The target surface covered by the binder was a mostly greasy patch of β-strand, edged by polar and charged residues from a neighboring helix. It belongs to a Barstar family protein from an Erysipelotrichia bacterium, and the sequence studied may be a single domain of it. The family takes its name from barstar, the protein inhibitor of the ribonuclease barnase. The binder was a nanobody, a single antibody domain that meets its target mainly through three variable loops, CDR1, CDR2 and CDR3. Every structure and every outcome below was computed by a structure prediction model; no binding was measured.

Target sequence: MNIYILNGKMFTTKKEAYSYLKRILPLPTYFSNNLDSLYDCLVDYLQNATIILINQKDLLDNLNDYGKNIIDVFEDVTKNVENFTFIKQ

Starting nanobody sequence: QVQLVQSGGGLVQAGGSLRLSCAASVRIPDNVQMGWYRQAPGKQRELVADIFNEDIIVYADSGKGRFTISRDNAKNTVYLQMNRLKPEDTAVYYCHAVFDGEGPILAWGQGTQVTVSS

Predicted structure:
């Protein structure tokens, strides 16, 4: 079981968000820095994982609708991957 | 600027224990994420342990059951207690913290060498 803390304060821009995600999560080098690629890579590479998002308000404040879309990707992965857990704080 | 100063590393025999310390130059609120990464020669930096508060604490599988992260807010310090050390635990250990406010959001300590001899 792999557990990751994602800190919403690090999601300052779209560019920084994807840079941060690549640093924390085991995403492949072909990850394309967009929502569709994020979904596909999470499904393919983060099986049997728990993601804890702390400071989600900062993520939403910084990225607005795009931040909500990022959160929705993680939530959608939980619906399609049995051993993937996403917890928001 | 926030500075993280590490101490407590060194050479120890397999089966031994070490306690790593990381002191911040400023007060650490309860809601600051702090933790420990390590990097062995030729390997990628990897998470060891991370703490957001007393309810959210995570450990990498490699040290689970042997390592304990804790905070002493009165001393602005985070600790990593490492027990039953193995040669595979040999690495440079880095503390980190994610701060709120002005200046750098992410701070790293200078690194401390832990060497476990067989």
């Amino acid at each position: 079981m792999n557990i990751y803390i994602l800190n919403g304060k690090m999601f300052t821009t779209k560019k920084e968000a994807y840079s941060y995600l690549k640093r924390i999560l085991p995403l492949p080098t072909y990850f394309s820095n967009n929502l569709d690629s994020l979904y596909d890579c999470l499904v393919d590479y983060l099986q049997n994982a728990t993601i804890i998002l702390i400071n989600q308000k900062d993520l939403l404040d910084n990225l607005n609708d795009y931040g909500k879309n990022i959160i929705d990707v993680f939530e959608d992965v939980t619906k399609n991957v049995e051993n993937f857990t996403f917890i928001k704080q | 600027q926030v500075q993280l100063v590490q101490s407590g590393g060194g050479l120890v025999q397999a089966g031994g224990s070490l306690r790593l310390s990381c002191a911040a130059s400023v007060r650490i609120p309860d809601n600051v994420q702090m933790g420990w990464y390590r990097q062995a020669p030729g390997k990628q930096r990897e998470l060891v342990a991370d703490i957001f508060n007393e309810d959210i604490i995570v450990y990498a599988d490699s040290g689970k059951g042997r390592f304990t992260i804790s905070r002493d807010n009165a001393k602005n310090t985070v600790y990593l207690q490492m027990n039953r050390l193995k040669p595979e635990d040999t690495a440079v250990y880095y503390c980190h913290a994610v701060f709120d406010g002005e200046g750098p959001i992410l701070a790293w300590g200078q690194g401390t060498q832990v060497t476990v001899s067989s």

Residues are numbered sequentially along each chain, not by an antibody numbering scheme. In the starting model, the binder's CDR2 lay over the isoleucines of the target's strands: Phe52 touched target Ile54, Ile56 touched target Ile52 and Gln89, Val58 touched target Ile3 and Ile5, and Asp50 also rested on target Ile5. From CDR1, Gln33 hydrogen-bonded to target Asn7 and touched target Ile54. CDR3 faced the helix, with Val98 against target Asn7 and Met10, Leu106 against target Met10, and Asp100 in a salt bridge with target Lys9. This was the first working design.

The first variant carried glutamate in place of Ile56, in CDR2. The mutation was predicted to be harmful, and the working design was kept. Ile56 had sat against target Ile52 and Gln89, whereas the model found no dependable placement for the glutamate. A likely reason is that a charged side chain is poorly suited to a spot beside a greasy isoleucine.

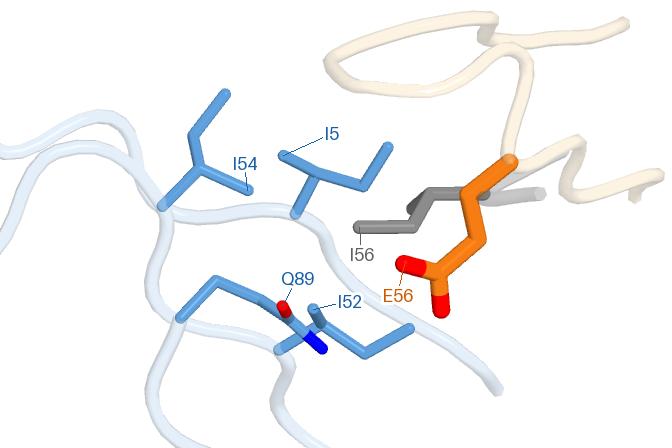
Glutamate (orange) in place of Ile56 (gray), laid onto the earlier design's pose, with target Ile5, Ile52, Ile54 and Gln89 in blue. Here and below, any dashes link polar atoms that lie close in one sampled model; some don't hold up in repeat predictions, and the text doesn't count them.

Next came leucine in place of Val98, in CDR3. This was computed to be unfavorable, and Val98 stayed. The valine had touched target Asn7 and Met10; with leucine, the model no longer gave a trustworthy pose. Both side chains are greasy, so a loss of hydrophobic character cannot be the cause, and the contacts do not show what was.

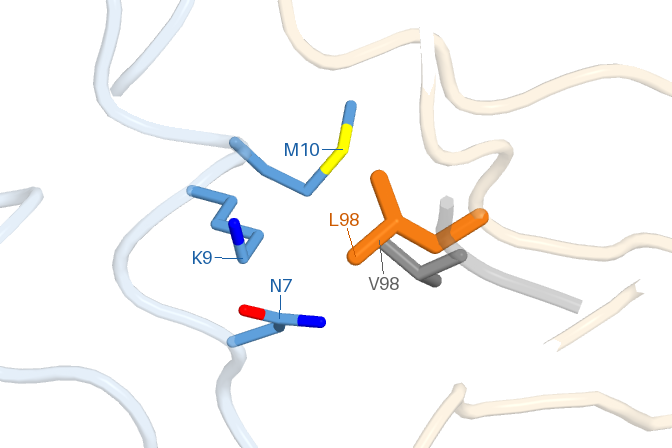
Leucine in place of Val98, with target Asn7, Lys9 and Met10.

The following variant had glutamate in place of Leu106, near the end of CDR3. The modelled interface improved, and the mutation was carried into the working design. Leu106 had touched only target Met10. Glu106 kept that contact and added a salt bridge with target Arg23, an attraction between opposite charges that probably accounts for the gain. Elsewhere, Val98 picked up a contact with target Lys9, while Asp50 let go of target Ile5.

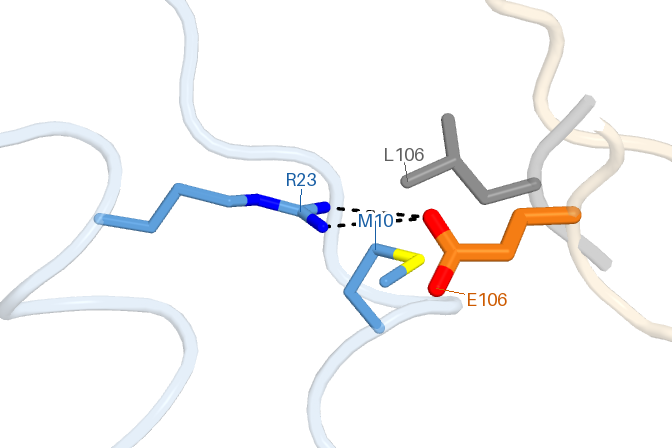
Glutamate in place of Leu106, with target Met10 and Arg23.

The same position was then given alanine in place of Glu106. The variant was a much poorer predicted binder, so the glutamate remained. Alanine has no charge to pair with target Arg23 and little side chain to reach target Met10, which plausibly explains why the model could no longer place the binder with confidence.

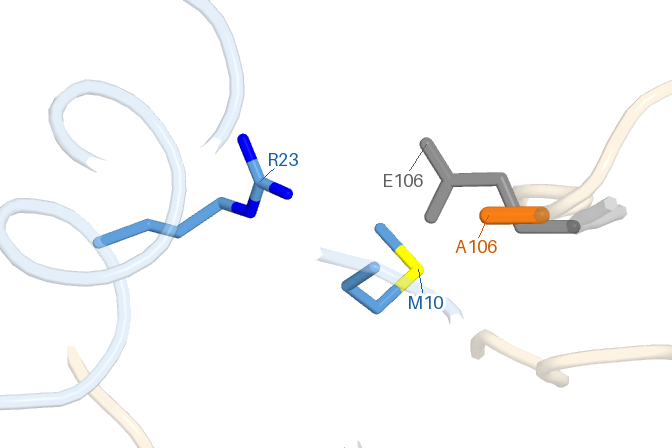
Alanine in place of Glu106, with target Met10 and Arg23.

Tyrosine in place of Glu106 was tried next. It was predicted to destabilize the complex strongly, and it was not kept. Unlike alanine, tyrosine is large and could in principle cover target Met10, yet no reliable pose emerged. Its lack of negative charge opposite target Arg23 is the reason that fits both replacements.

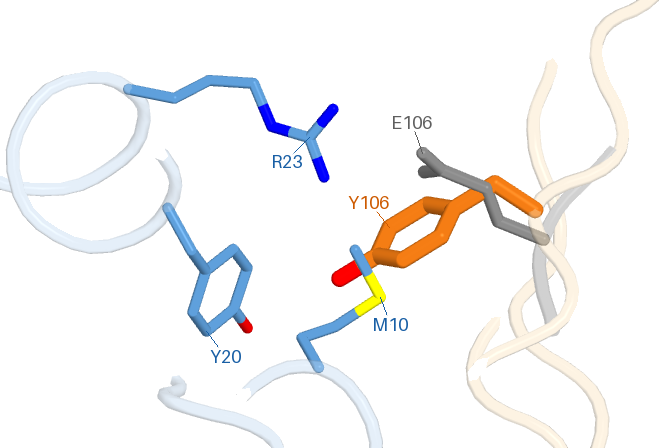
Tyrosine in place of Glu106, laid onto the earlier design's pose, with target Met10, Tyr20 and Arg23.

Two neighboring CDR3 mutations were then made together: aspartate in place of Phe99 and tyrosine in place of Asp100. The pair was computed to be highly unfavorable, and the working design was unchanged. Phe99 had only grazed target Lys9, while Asp100 had held it in a salt bridge. The model gave no firm position to either new side chain. Removing the acid at position 100 may have cost that charge pairing, with the new acid next door failing to replace it, but the two mutations cannot be separated.

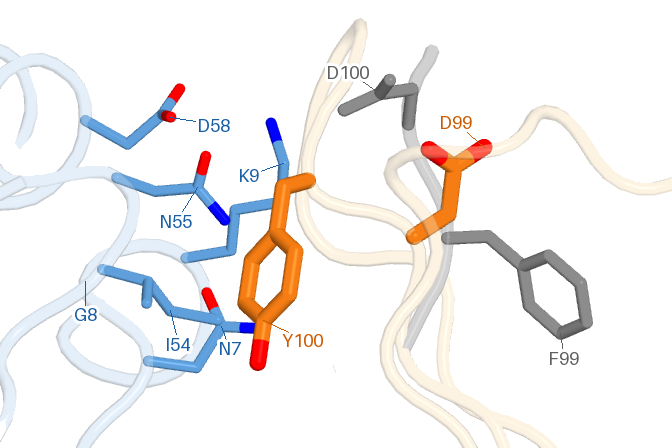
Aspartate in place of Phe99 and tyrosine in place of Asp100, laid onto the earlier design's pose, with target Asn7, Gly8, Lys9, Ile54, Asn55 and Asp58.

In CDR1, aspartate in place of Gln33 was predicted to be harmless, leaving the design about as good as before; it was not carried forward. Gln33 had hydrogen-bonded to target Asn7 and touched target Ile54, and Asp33 kept only the second contact. The whole pose shifted as well. Leu47 gained target Ile3 and Ile5, Asp50 regained target Ile5, and Ile56 lost target Ile5 and Ile52. The new contacts may have offset the lost ones.

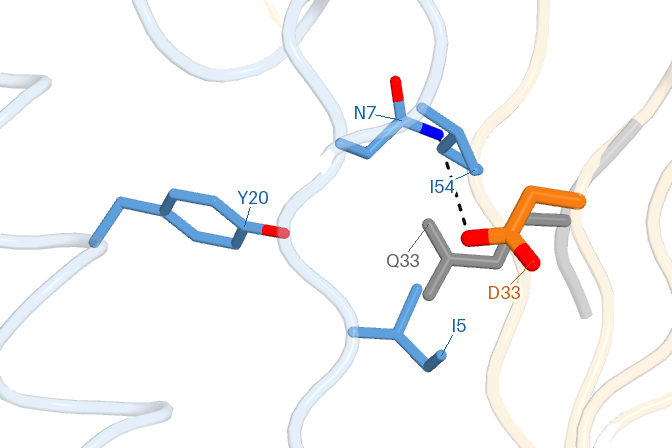
Aspartate in place of Gln33, with target Ile5, Asn7, Tyr20 and Ile54.

The variant with phenylalanine in place of Val58, in CDR2, was a far poorer predicted binder, and valine was retained. Val58 had lain against target Ile3 and Ile5. Phenylalanine is just as greasy but much larger, so the likeliest problem is bulk: the model could not settle the ring, or the binder, in a convincing position.

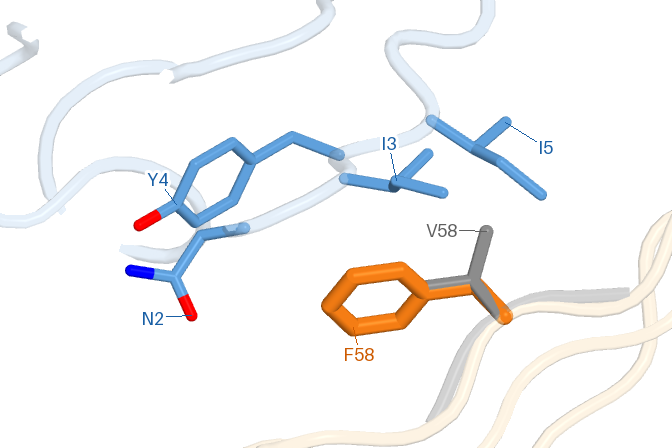
Phenylalanine in place of Val58, laid onto the earlier design's pose, with target Asn2, Ile3, Tyr4 and Ile5.

Another variant combined alanine in place of Asn31, in CDR1, with leucine in place of Glu106. The modelled interface deteriorated badly, and neither mutation was kept. Asn31 had made no lasting contact with the target, whereas Glu106 had touched target Met10 and paired with target Arg23. Restoring leucine at position 106 gave up that salt bridge, which would be enough to expect some decline. Whether the change at position 31 deepened it cannot be told.

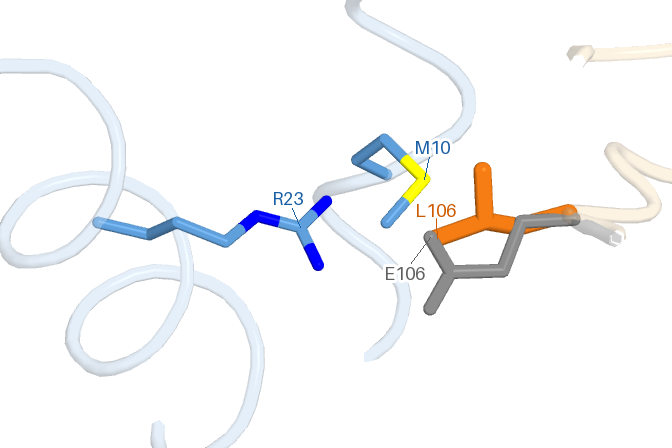
Leucine in place of Glu106, laid onto the earlier design's pose, with target Met10 and Arg23.

Position 33 was revisited with valine in place of Gln33. This was predicted to be severely harmful, and glutamine stayed. Valine's side chain cannot form the hydrogen bond that Gln33 made to target Asn7, and no credible pose was found. Aspartate had also lost that bond without a predicted penalty, so the better inference is that this spot calls for a polar side chain, not that one bond decides everything.

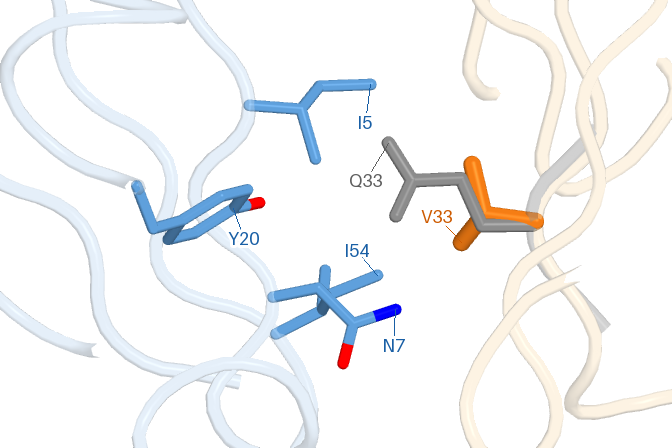
Valine in place of Gln33, laid onto the earlier design's pose, with target Ile5, Asn7, Tyr20 and Ile54.

Isoleucine then replaced two residues at once, in place of Phe52 in CDR2 and in place of Val98 in CDR3. The pair was predicted to stabilize the complex, and both mutations entered the working design. Phe52 had touched target Ile54 alone; the new isoleucine reached target Ile5 too. At position 98, contact moved from target Lys9 and Met10 to target Asn7 and Met10. Tyr37 gained target Arg23, while Gln33 lost target Ile54 and Ile56 lost target Ile52. The broader greasy contact from position 52 may have helped, but this variant alone could not divide the credit.

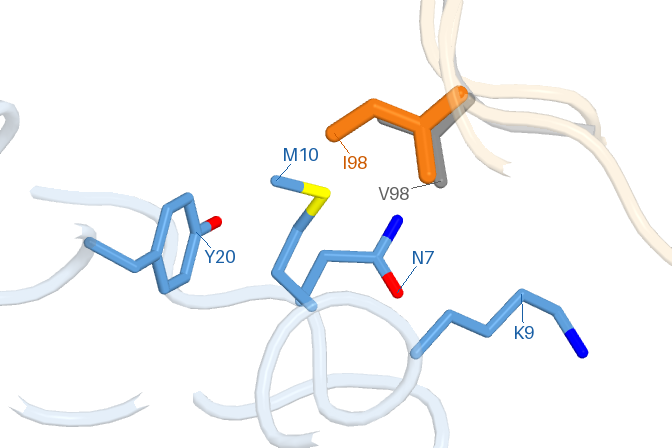
Isoleucine in place of Val98, with target Asn7, Lys9, Met10 and Tyr20.

Leucine was next placed at two positions, in place of Ile56 in CDR2 and in place of Gly101 in CDR3. The result was a better predicted binder, and both mutations were adopted. Their own contacts do not explain this: Leu56 gave up target Ile5 and merely skirted target Gln89, and Leu101, like the glycine before it, made no lasting contact. The pose did shift, however. Gln33 returned to target Ile54, Leu47 reached target Ile3, and the side chain of Arg45 hydrogen-bonded to the backbone of target Arg23, while Tyr37 left that arginine. The benefit may therefore have been indirect, and it belongs to the pair.

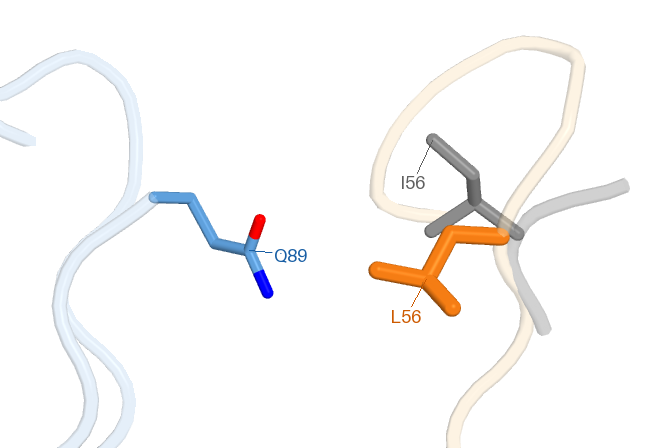
Leucine in place of Ile56, with the old binder laid onto the new pose, and target Gln89.

Proline in place of Ile98 was computed to be extremely unfavorable, and the isoleucine remained. Ile98 by then lay against target Asn7, Met10 and Tyr20. Proline is smaller and stiffens the backbone, so it probably could not fill the same space; the model lost any clear view of how the binder would sit.

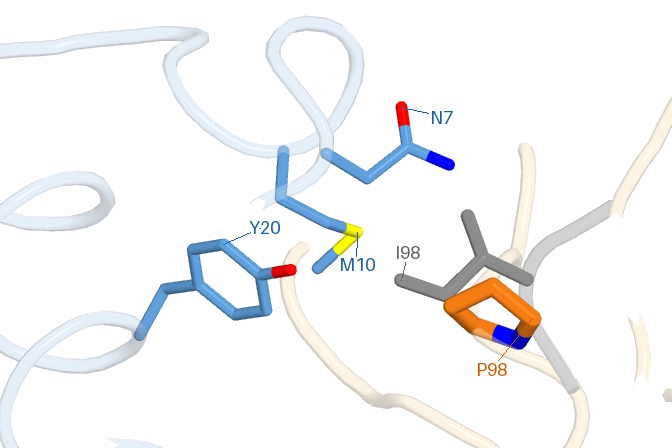
Proline in place of Ile98, laid onto the earlier design's pose, with target Asn7, Met10 and Tyr20.

A further double variant had serine in place of Met34, in CDR1, and phenylalanine in place of the binder's Ile52. The complex was predicted to be destabilized, and the working design stood. Neither Met34 nor its replacement made a steady contact. At position 52, phenylalanine held on to target Ile54 but lost target Ile5. Leu47 also lost target Ile5, and Val58 lost target Ile52. The lost greasy contacts are a plausible cause, though the pair left each mutation's share open.

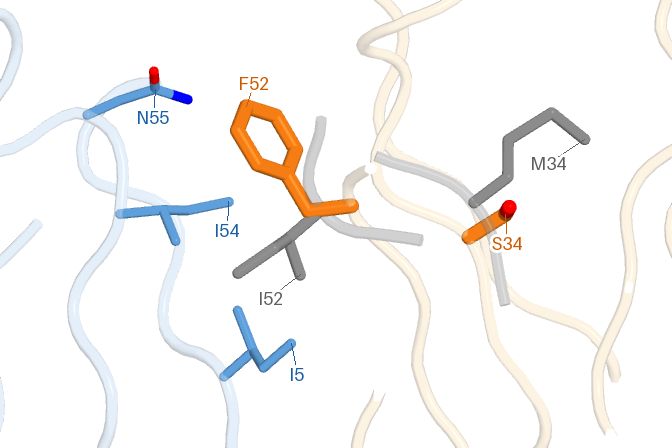
Serine in place of Met34 and phenylalanine in place of Ile52, with target Ile5, Ile54 and Asn55.

Phenylalanine in place of the binder's Ile52 was also modelled alone. It was again a poorer predicted binder and was not kept, which showed that this mutation was sufficient for a decline without any change at Met34. Phe52 once more touched target Ile54 but not target Ile5. Leu47 lost target Ile3 and Ile5, and Val58 lost target Ile52. New contacts from Leu56 to target Ile5 and Ile52, and a hydrogen bond from Gln33 to the backbone of target Ile5, evidently did not compensate. The bulky ring seems to have suited these isoleucines less well than a compact, branched side chain.

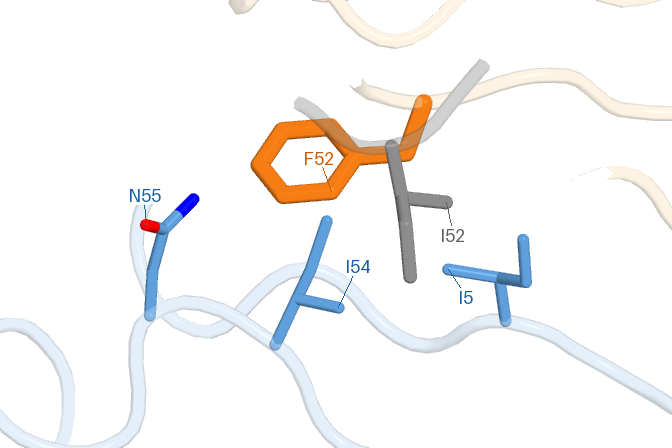
Phenylalanine in place of Ile52, with target Ile5, Ile54 and Asn55.

The next variant paired methionine in place of the binder's Ile52 with aspartate in place of Glu106. The modelled interface deteriorated sharply, and neither mutation was accepted. Met52 touched target Ile5, Ile52 and Ile54, while Val58 lost target Ile52. Asp106 preserved the salt bridge with target Arg23 but no longer touched target Met10. Aspartate is one carbon shorter than glutamate, which may explain that loss, but the two mutations were not tested apart.

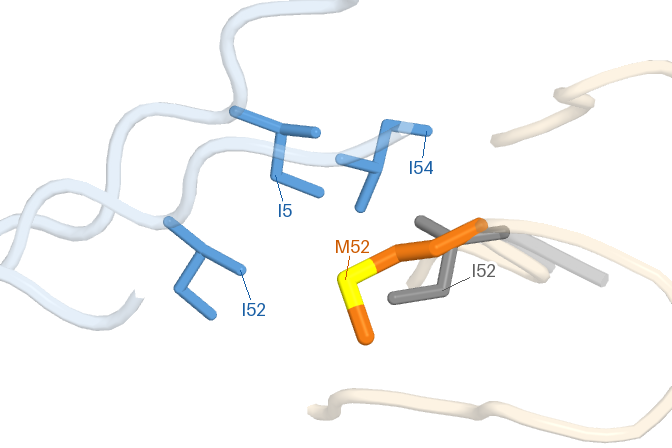
Methionine in place of Ile52, with target Ile5, Ile52 and Ile54.

With no further variants, the working design became the overall best. It differed from the starting nanobody by Ile52, Leu56, Ile98, Leu101 and Glu106, and it was a far better predicted binder, with a confidently modelled pose.

Final nanobody sequence: QVQLVQSGGGLVQAGGSLRLSCAASVRIPDNVQMGWYRQAPGKQRELVADIINEDLIVYADSGKGRFTISRDNAKNTVYLQMNRLKPEDTAVYYCHAIFDLEGPIEAWGQGTQVTVSS

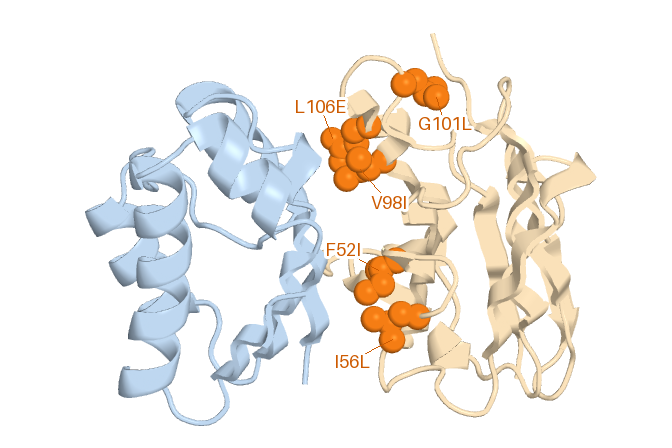
The whole final complex, with the target in pale blue, the binder in pale orange and the side chains that differ from the start as orange spheres.

Taken together, the predictions favored a binder that laid compact greasy side chains over the target's strand isoleucines and set acids against the basic residues of its helices. The clearest lesson was at position 106, where glutamate touched target Met10 and paired with target Arg23. Leucine, alanine and tyrosine all fared worse there, although leucine's return was tested alongside another mutation; the shorter aspartate remained in doubt for the same reason. Asp100 played a similar part against target Lys9, but it was only replaced together with Phe99, and it also lay close to target Asp58, a like charge.

Over target Ile3, Ile5, Ile52 and Ile54, the predictions favored isoleucine at position 52 and valine at position 58, and disfavored phenylalanine at both. Position 56 accepted isoleucine or leucine but not glutamate, with leucine's benefit tied to Leu101. At position 98, beside target Asn7, Met10 and Tyr20, isoleucine arrived in a favorable pair, while leucine and proline were disfavored in the designs where they were tried, so greasiness alone was no guide. Position 33, near target Asn7 and Ile54, called for a polar residue: glutamine served, aspartate was about equal, and valine was strongly disfavored. Leu47, Asp50 and Pro104 also touched the target, and Arg45 hydrogen-bonded to it, but none of these was varied, so their importance remained untested. For this target, then, the predictions advise against charge over the isoleucines, aromatic bulk at positions 52 and 58, and loss of the acid facing target Arg23.